# Reading a Designed Interface, Change by Change

The target is a DUF192 domain-containing protein from Rhodobacterales.

Target sequence, possibly one domain of the protein: MAVWCYMFATGAALFRKSITLIAFLAAVPAAAEQCREDRVDIRQGGIQVSINVEIADDAQERARGLMFVEHMPQLDGMLFVYQDSPRRRSFWMRNTLIPLDMLFIAADGTVRDIHSNAVPLDETGIPSATDDIVAVLEVNGGLSEMLGLEPGAQVRHPVFSNEAAWTCD

Starting binder sequence: MTEEEKKKLFLEIMEEFGKNFPKIAKEVAKEKGLKFKNSQDYDDFAEKLYVELVDIIQKEFKKAVA

The predicted pose of the binder on its target:
Amino acid sequence: MAVWCYMFATGAALFRKSITLIAFLAAVPAAAEQCREDRVDIRQGGIQVSINVEIADDAQERARGLMFVEHMPQLDGMLFVYQDSPRRRSFWMRNTLIPLDMLFIAADGTVRDIHSNAVPLDETGIPSATDDIVAVLEVNGGLSEMLGLEPGAQVRHPVFSNEAAWTCD
Amino acid sequence: MTEEEKKKLFLEIMEEFGKNFPKIAKEVAKEKGLKFKNSQDYDDFAEKLYVELVDIIQKEFKKAVA
């Protein structure tokens, strides 16, 4: 009787302390998280994921893209950033050796369309569905389907700060 | 050369090309007498040039290591 009560009470106390500690840590990271140049955050329908990105924001970086890359970590990608007015963008898999998903993104960070599993080395142009694109995110082929991402997903990154649907703060 | 050695060498060449590309692009534009309305007009030229020069490098590399 007494030993059973001590074991149960001790276990409950440790469990409550562990729960409190976990809840405290979980709350703090969410409140302190901010945008970073080397990361995009994506959310949709209760899903949230962060992708480590290289930025392609000049002519050379965008033209090179992920050419000749043979392996990319699952949560790595490249964010292509354009400085001109929003417009239709067209991508291809020239010299690209791994399958990619392409997320076409409007000025407020909203994903307009997703091209899944673009075929390596296929030079056929892949145009965006809309003419208001300011950035494109490339990730490993199949990731968007795995995460259940669809048009309407929200992307957070400093480049969308002026009209962001999902603010960095 | 093994296939692995060829890949490593090609990527080293591409890295050096990338370092020199901004200068190459300006020199090509000057040589051809090109005029640009704005920075985006230059960027469009540079993107096309990059792709064209990569094609040349790949073709010549394949011949050299064949």
């Amino acid at each position: 009787m007494a030993v059973w009560c001590y074991m149960f009470a001790t276990g409950a106390a440790l469990f409550r302390k562990s729960i409190t500690l976990i809840a405290f840590l979980a709350a703090v990271p969410a409140a302190a998280e901010q945008c970073r140049e080397d990361r995009v955050d994506i959310r949709q329908g209760g899903i949230q994921v962060s992708i480590n990105v290289e930025i392609a924001d000049d002519a050379q970086e965008r033209a090179r893209g992920l050419m000749f890359v043979e392996h990319m970590p699952q949560l790595d990608g490249m964010l292509f950033v354009y400085q001109d007015s929003p417009r239709r963008r067209s991508f291809w898999m020239r010299n690209t050796l791994i399958p990619l998903d392409m997320l076409f993104i409007a000025a407020d960070g909203t994903v307009r369309d997703i091209h899944s599993n673009a075929v390596p080395l296929d030079e056929t142009g892949i145009p965006s569905a809309t003419d208001d694109i300011v950035a494109v995110l490339e990730v490993n082929g199949g990731l968007s389907e795995m995460l259940g991402l669809e048009p309407g997903a929200q992307v957070r990154h400093p480049v969308f700060s002026n009209e962001a649907a999902w603010t960095c703060d | 050369m093994t296939e692995e050695e060829k890949k490593k060498l090609f990527l080293e060449i591409m890295e050096e090309f990338g370092k020199n590309f901004p200068k190459i692009a300006k020199e090509v534009a000057k040589e051809k007498g090109l005029k640009f309305k704005n920075s985006q007009d230059y960027d469009d030229f540079a993107e096309k040039l990059y792709v064209e020069l990569v094609d040349i490098i790949q073709k010549e590399f394949k011949k050299a290591v064949a």

No binding was measured for this document: the structures and the effects of every change are computed predictions.

## Trial 1: V54→Y

The first change was V54→Y, in the binder's second helix. V54 is a small, apolar residue, and in the reference (the best design so far, here the starting one) it packed against the target's F68, a loop residue.

In this binder, V54→Y was predicted to reduce binding, and by a large margin. The reference stayed as it was. The model did not settle on a reliable placement for the variant, so there were no new contacts to read. Tyrosine is much larger than valine and carries a polar hydroxyl; a likely reason is that the space beside F68 could not take the extra bulk.

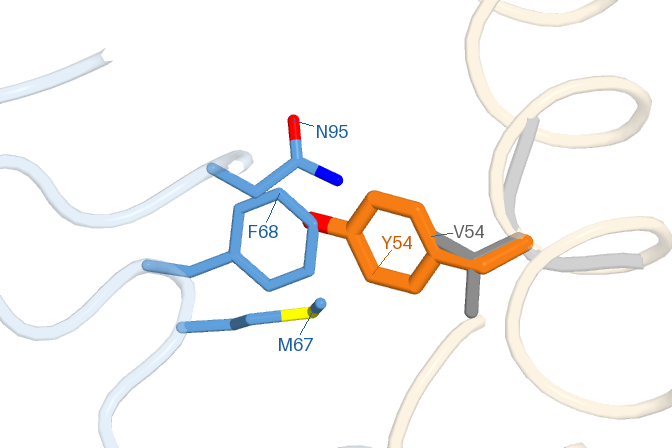
V54→Y, with the variant laid onto the earlier design's pose: old side chain gray, new one orange, and the target's M67, F68 and N95 blue. Dashes in these pictures mark polar contacts in a single prediction; the description keeps to bonds found in a majority of the models.

## Trial 2: P22→D

P22→D changed a residue near the end of the binder's first helix. P22 sat at the edge of the interface, making only slight contact with the target's Q60.

With P22→D, the binder was predicted to bind the target about as well as before, and the reference was kept. D22 made no lasting contact with the target. The hydrogen bond from the backbone of the binder's G18 to the target's Q60 also disappeared from the model. Since the old side chain contributed so little, there was probably little to lose here, and that one hydrogen bond did not seem decisive.

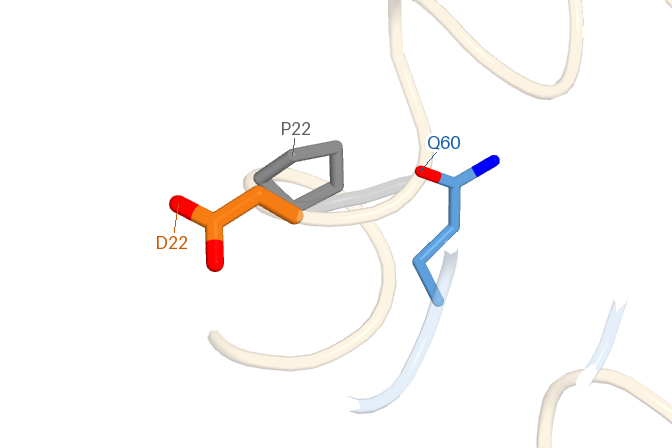
P22→D, shown beside the target's Q60.

## Trial 3: F10→E

F10→E replaced an aromatic residue in the first helix with an acidic one. F10 packed against the target's F68, ring near ring, in an apolar contact.

F10→E was computed to be strongly unfavorable for binding, so the reference was unchanged. No trustworthy binding arrangement emerged for the variant. The likely reason is polarity: glutamate is charged and prefers water, while F68 offers an apolar aromatic surface with no charge to pair with.

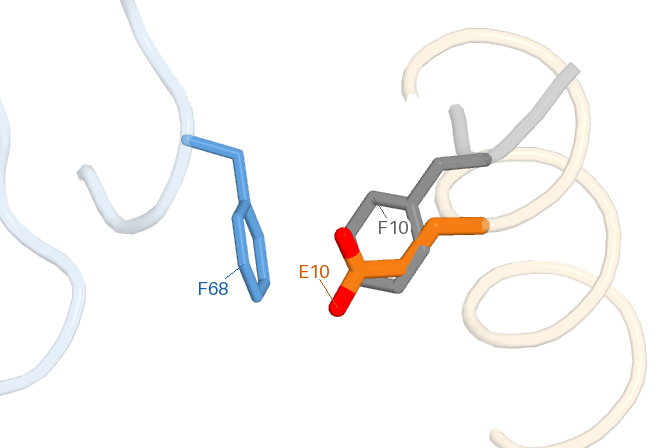
F10→E, shown beside the target's F68.

## Trial 4: F21→H

F21→H kept a ring at position 21 of the first helix but made it smaller and more polar. F21 had packed against the target's Q60.

The short version for F21→H: likely no real change in binding, according to the prediction. The reference was retained. H21 still lay against Q60, although the hydrogen bond from G18's backbone to Q60 was again lost. Q60 is itself polar, which may be why a more polar ring served about as well as phenylalanine.

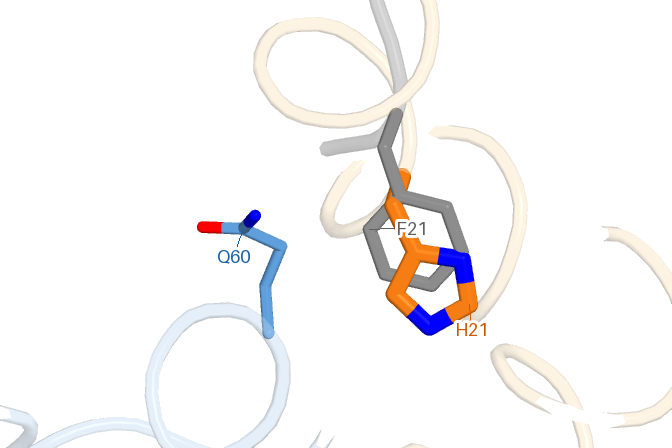
F21→H, shown beside the target's Q60.

## Trial 5: Q40→R

Q40→R exchanged a neutral polar residue in the second helix for a longer, positively charged one. Q40 packed against the target's D84, a loop residue with a negative charge.

With Q40→R made, binding to the target was predicted to be better. The change was carried forward, and the design with R40 became the new reference. R40 touched both D84 and the neighboring R87 of the target. Its closeness to R87 puts two positive charges near each other, which should carry a cost. The longer side chain's wider contact probably outweighed it.

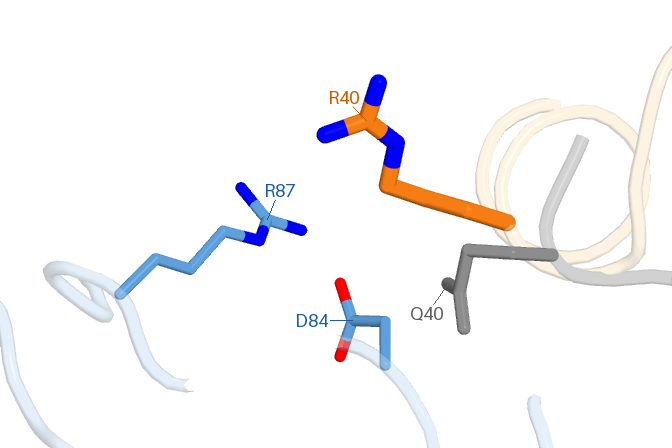
Q40→R, shown beside the target's D84 and R87.

## Trial 6: F10→Y

F10→Y returned to the first-helix position that packs against the target's F68. This was a much milder change than glutamate: the aromatic ring remained, with a hydroxyl added.

In this binder, F10→Y was predicted to reduce binding sharply, and the reference stayed in place. As with glutamate, the model gave no dependable pose. The two variants share added polarity, so the inference is that this contact with F68 needs a fully apolar side chain. An aromatic ring alone was not enough.

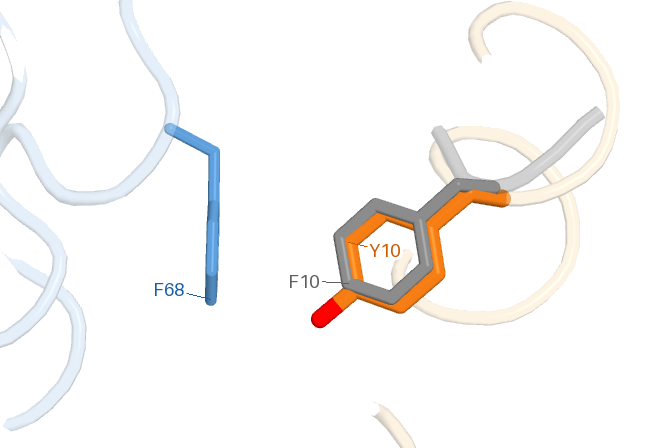
F10→Y, shown beside the target's F68.

## Trial 7: K7→F

K7→F replaced a positively charged residue in the first helix with an apolar aromatic one. K7 packed against the target's E70 and formed a salt bridge with it.

With K7→F, the binder was expected to bind the target less avidly, and the reference was kept. F7 lay against E70 and also reached the target's L97, while the binder's L11 gained a contact with F68. The extra contacts did not bring a predicted benefit. A large apolar ring is probably a poor neighbor for the charged E70.

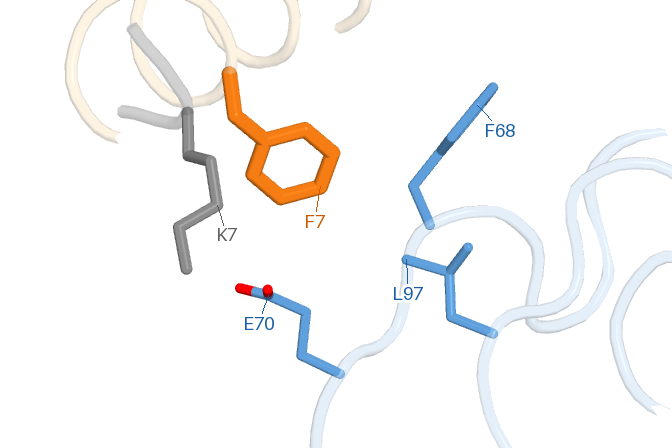
K7→F, shown beside the target's F68, E70 and L97.

## Trial 8: Y50→W

Y50→W exchanged one aromatic residue for a larger one in the second helix. Y50 packed against three residues of a target helix: Q60, A63 and R64.

Y50→W was predicted to be highly unfavorable for binding, so the reference did not change. Yet W50 packed against the same three target residues, and the listed contacts do not explain the drop. Tryptophan is bulkier and lacks tyrosine's hydroxyl; either difference could matter, but this trial cannot separate them.

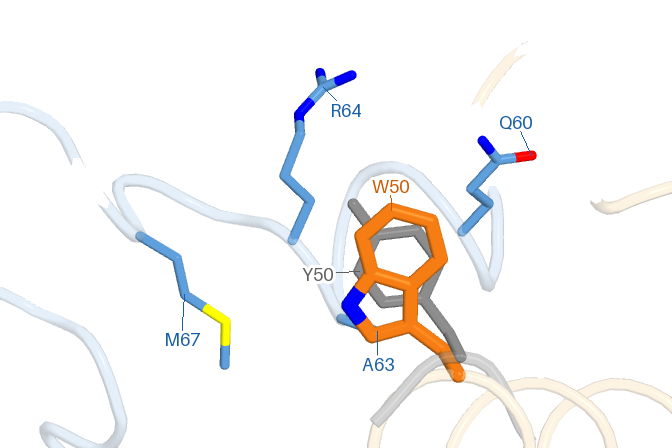
Y50→W, shown beside the target's Q60, A63, R64 and M67.

## Trial 9: E47→D

E47→D kept the negative charge at position 47 of the second helix but shortened the side chain. E47 packed against the target's A59 and A63 and formed a salt bridge with its R62.

The short version for E47→D: likely much worse binding, as modelled. The reference stood. The variant's pose was too uncertain to interpret, so the contacts give no reason for the loss. What can be said is that preserving the charge was not sufficient to preserve the prediction.

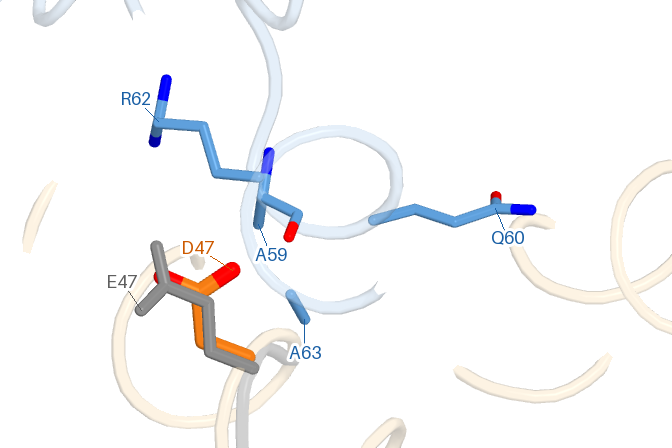
E47→D, with the variant laid onto the earlier design's pose, beside the target's A59, Q60, R62 and A63.

## Trial 10: G18→D

G18→D gave a side chain, and a negative charge, to a first-helix position that had neither. In the reference, G18 contributed a hydrogen bond from its backbone to the target's Q60.

With G18→D made, binding was predicted to be better. The change was carried forward, so the reference now held both R40 and D18. The backbone hydrogen bond to Q60 remained, and D18 added a salt bridge with the target's R64. That pairing of opposite charges is the likely source of the gain.

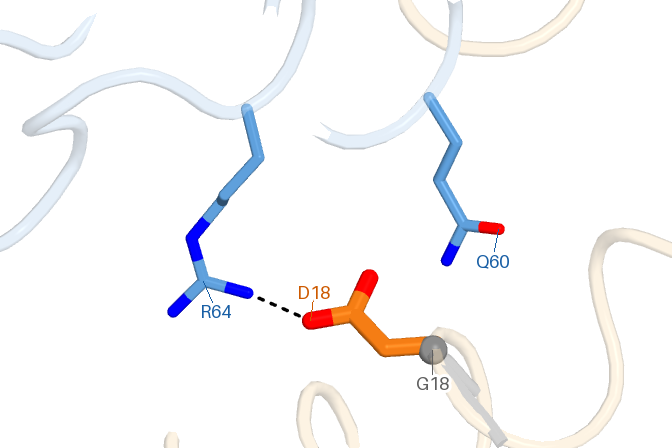
G18→D, shown beside the target's Q60 and R64.

## Trial 11: D55→N

D55→N removed a negative charge from the second helix while nearly keeping the side chain's size. D55 formed a salt bridge with the target's R94.

In this binder, D55→N was predicted to leave binding largely unaltered, and the reference was retained. N55 made only a glancing contact with R94. Elsewhere, the binder's E47 lost its contact with A59 and its salt bridge with R62. The small predicted effect suggests that the D55 salt bridge contributed little overall, perhaps because charged groups also interact well with water.

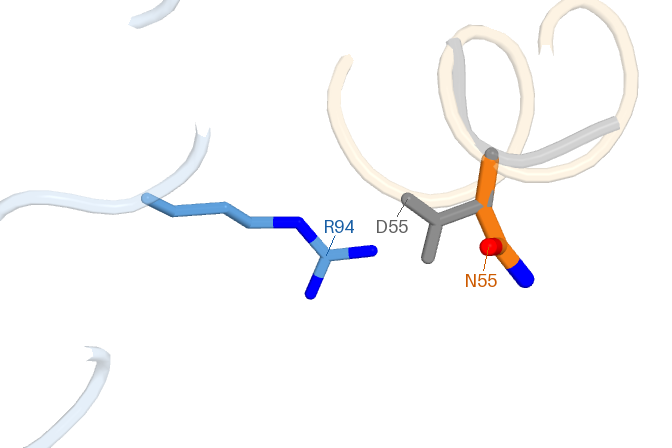
D55→N, shown beside the target's R94.

## Trial 12: K7→N

K7→N put a shorter, neutral but polar residue at position 7. In the current reference, K7 formed a salt bridge with the target's E70.

With K7→N, the binder was predicted to bind the target much as before. The reference was unchanged. N7 formed a hydrogen bond with E70 in place of the salt bridge. One polar interaction thus replaced another, which may be why the prediction hardly moved.

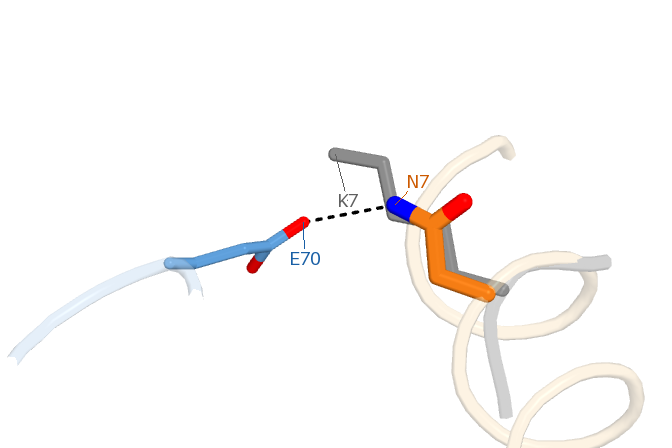
K7→N, shown beside the target's E70.

## Trial 13: K7→E

K7→E reversed the charge at the same position, placing a negative residue where K7 had paired with the target's negative E70.

K7→E was predicted to be roughly neutral for binding, and the reference stayed. E7 sat close to E70 with the same charge, normally an unfavorable arrangement. The binder's M14 gained a contact with the target's R64, which might have offset some of the cost, though the trial does not isolate that. The salt bridge from K7 seems dispensable in the model.

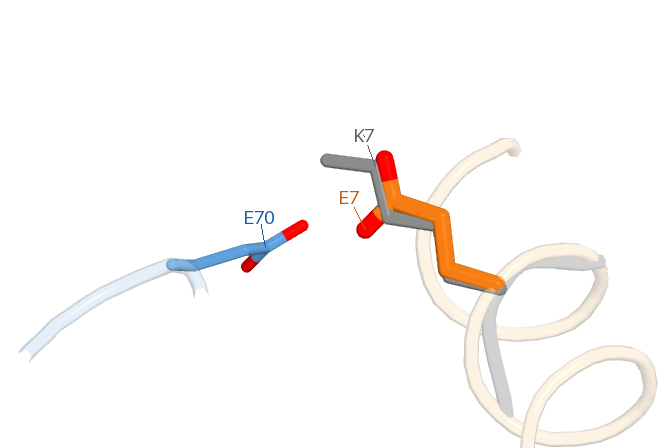
K7→E, shown beside the target's E70.

## Trial 14: Y50→Q

Y50→Q replaced the second helix's tyrosine with a polar residue that has no ring. Y50 still packed against the target's Q60, A63 and R64.

The short version for Y50→Q: likely much worse binding, by prediction. The reference was kept. No convincing pose was found. Glutamine offers less surface than tyrosine and no aromatic character, a plausible reason for the loss. Together with the tryptophan result, this suggests that position 50 is particular about its side chain.

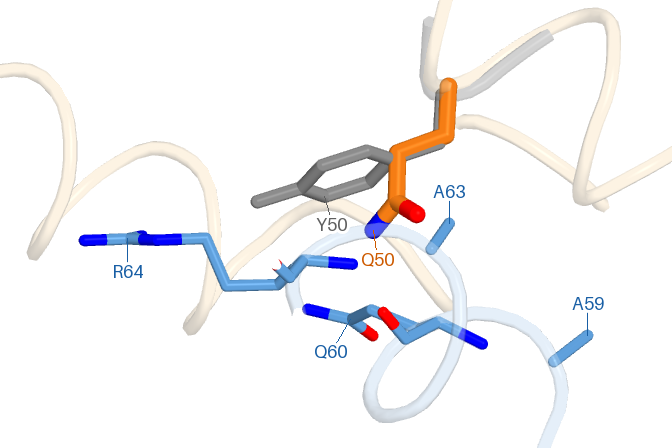
Y50→Q, with the variant laid onto the earlier design's pose, beside the target's A59, Q60, A63 and R64.

## Trial 15: L11→M

L11→M swapped one apolar residue for another in the first helix. L11 packed against the target's F68 in the reference.

With L11→M made, binding was expected to be comparable, and the reference did not change. M11 also packed against F68. Both side chains are apolar and similar in size, so the contact was probably preserved in kind.

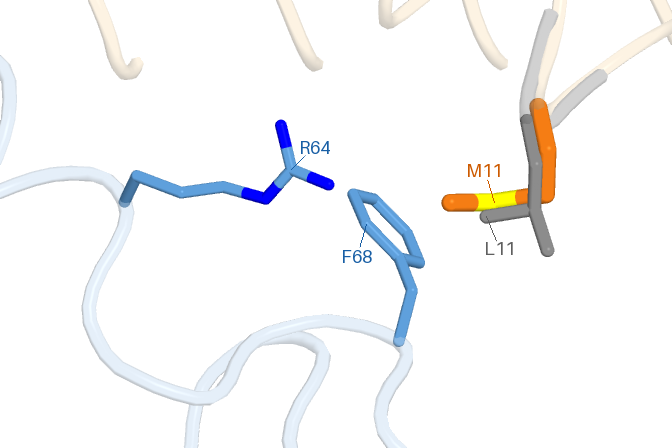
L11→M, shown beside the target's R64 and F68.

## Trial 16: R40→H

R40→H revisited the position changed from glutamine earlier. R40 packed against the target's R87 despite their like charges.

In this binder, R40→H was predicted to reduce binding, and the reference kept R40. H40 contacted the target's D84 but no longer R87. Histidine is shorter than arginine, so the likely loss was reach. The original Q40 had likewise touched only D84.

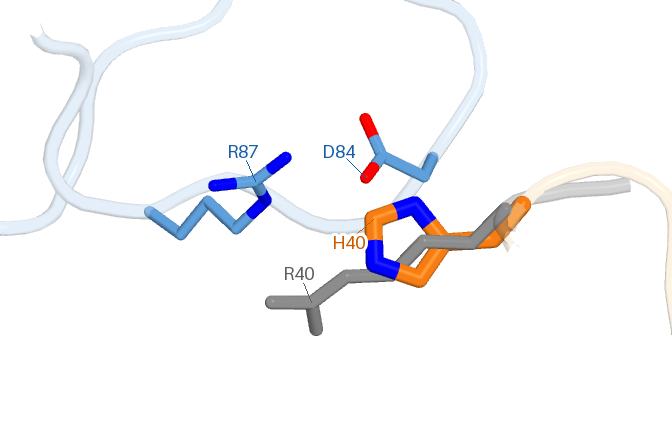
R40→H, with the old binder laid onto the new pose, beside the target's D84 and R87.

## Trial 17: D43→F

D43→F replaced an acidic residue in the second helix with a large apolar one. D43 packed against the target's A59 and formed a salt bridge with its R62.

With D43→F, the binder was predicted to bind the target far less avidly, so the reference stood. F43 still packed against A59, but the salt bridge with R62 was gone. The binder's D44 gained one with R87, evidently without making up the difference. Losing a negative charge opposite R62 is a likely reason, though the added bulk may also have contributed.

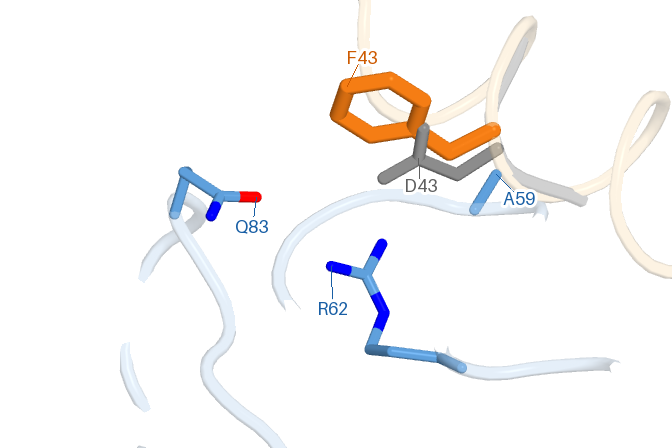
D43→F, with the old binder laid onto the new pose, beside the target's A59, R62 and Q83.

## Trial 18: E47→A

E47→A cut the side chain at position 47 back to a methyl group. E47 packed against the target's A59 and A63 and paired with R62.

E47→A was predicted to be about neutral for binding, and the reference was retained. A47 only grazed A59 and A63, while the binder's K7 gained packing against E70. The salt bridge from E47 therefore appears dispensable in the model. This makes the large predicted loss with aspartate harder to explain, and the contacts do not resolve it.

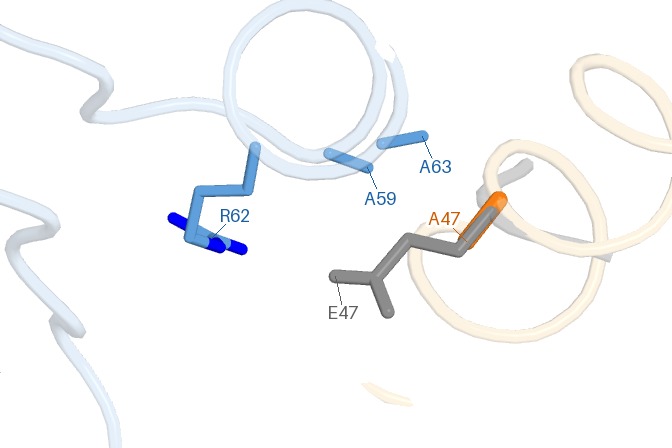
E47→A, shown beside the target's A59, R62 and A63.

## Trial 19: D18→M

D18→M replaced the acidic residue introduced earlier with a longer, apolar one. D18 held a backbone hydrogen bond to the target's Q60 and a salt bridge with its R64.

The short version for D18→M: likely much worse binding, as computed. The reference kept D18. M18 packed against Q60, E61 and R64, but both the hydrogen bond and the salt bridge were lost. More contact did not compensate, probably because an apolar side chain cannot pair with the charge on R64.

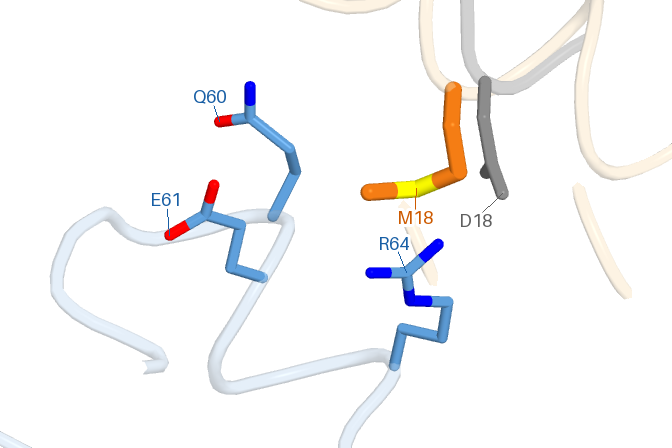
D18→M, shown beside the target's Q60, E61 and R64.

## The final design

The overall best design carries two changes from the start, Q40→R and G18→D, and is predicted to bind far better than the starting binder.

Final binder sequence: MTEEEKKKLFLEIMEEFDKNFPKIAKEVAKEKGLKFKNSRDYDDFAEKLYVELVDIIQKEFKKAVA

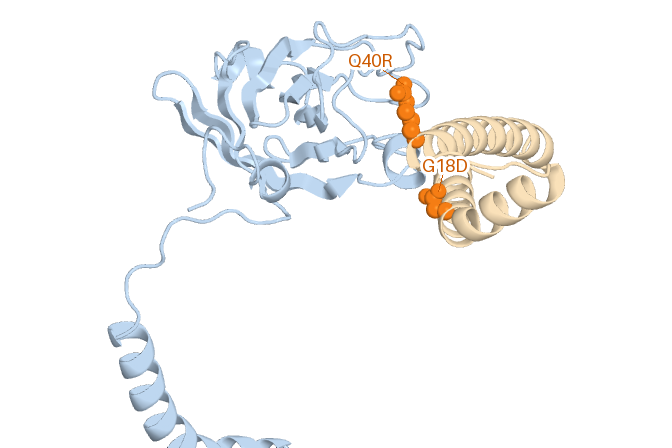
The whole final complex, with the target pale blue, the binder pale orange, and the side chains that differ from the start as orange spheres.

## What this target wants from a binder

The predictions favor an apolar patch facing the target's F68. F10 is its most clearly tested member: both glutamate and tyrosine brought large predicted losses, so polar groups are best avoided there. V54 should probably stay small and apolar, though only tyrosine was tried. L11 can apparently be leucine or methionine.

Around this patch, the target's arginines favor selected acidic partners. Aspartate at 18, near R64, was predicted to improve on glycine, while methionine was much worse. Aspartate at 43, near R62, also looks valuable, although phenylalanine changed both charge and size. Not every salt bridge matters equally: D55→N and E47→A made little predicted difference. Position 47 still calls for caution, because aspartate there was much worse for reasons the contacts do not show.

Position 50 favors tyrosine against Q60, A63 and R64; neither a larger ring nor a ringless polar side chain replaced it. Position 40 favors a long arginine that reaches R87, over glutamine or histidine, even with like charges close together.

Position 7, beside E70, tolerates lysine, asparagine or glutamate, but a large aromatic is better avoided. Positions 21 and 22 accepted the single changes tried. The broader lesson is to match the character of each target residue before adding contact: on several occasions, new or preserved packing came with a poorer prediction.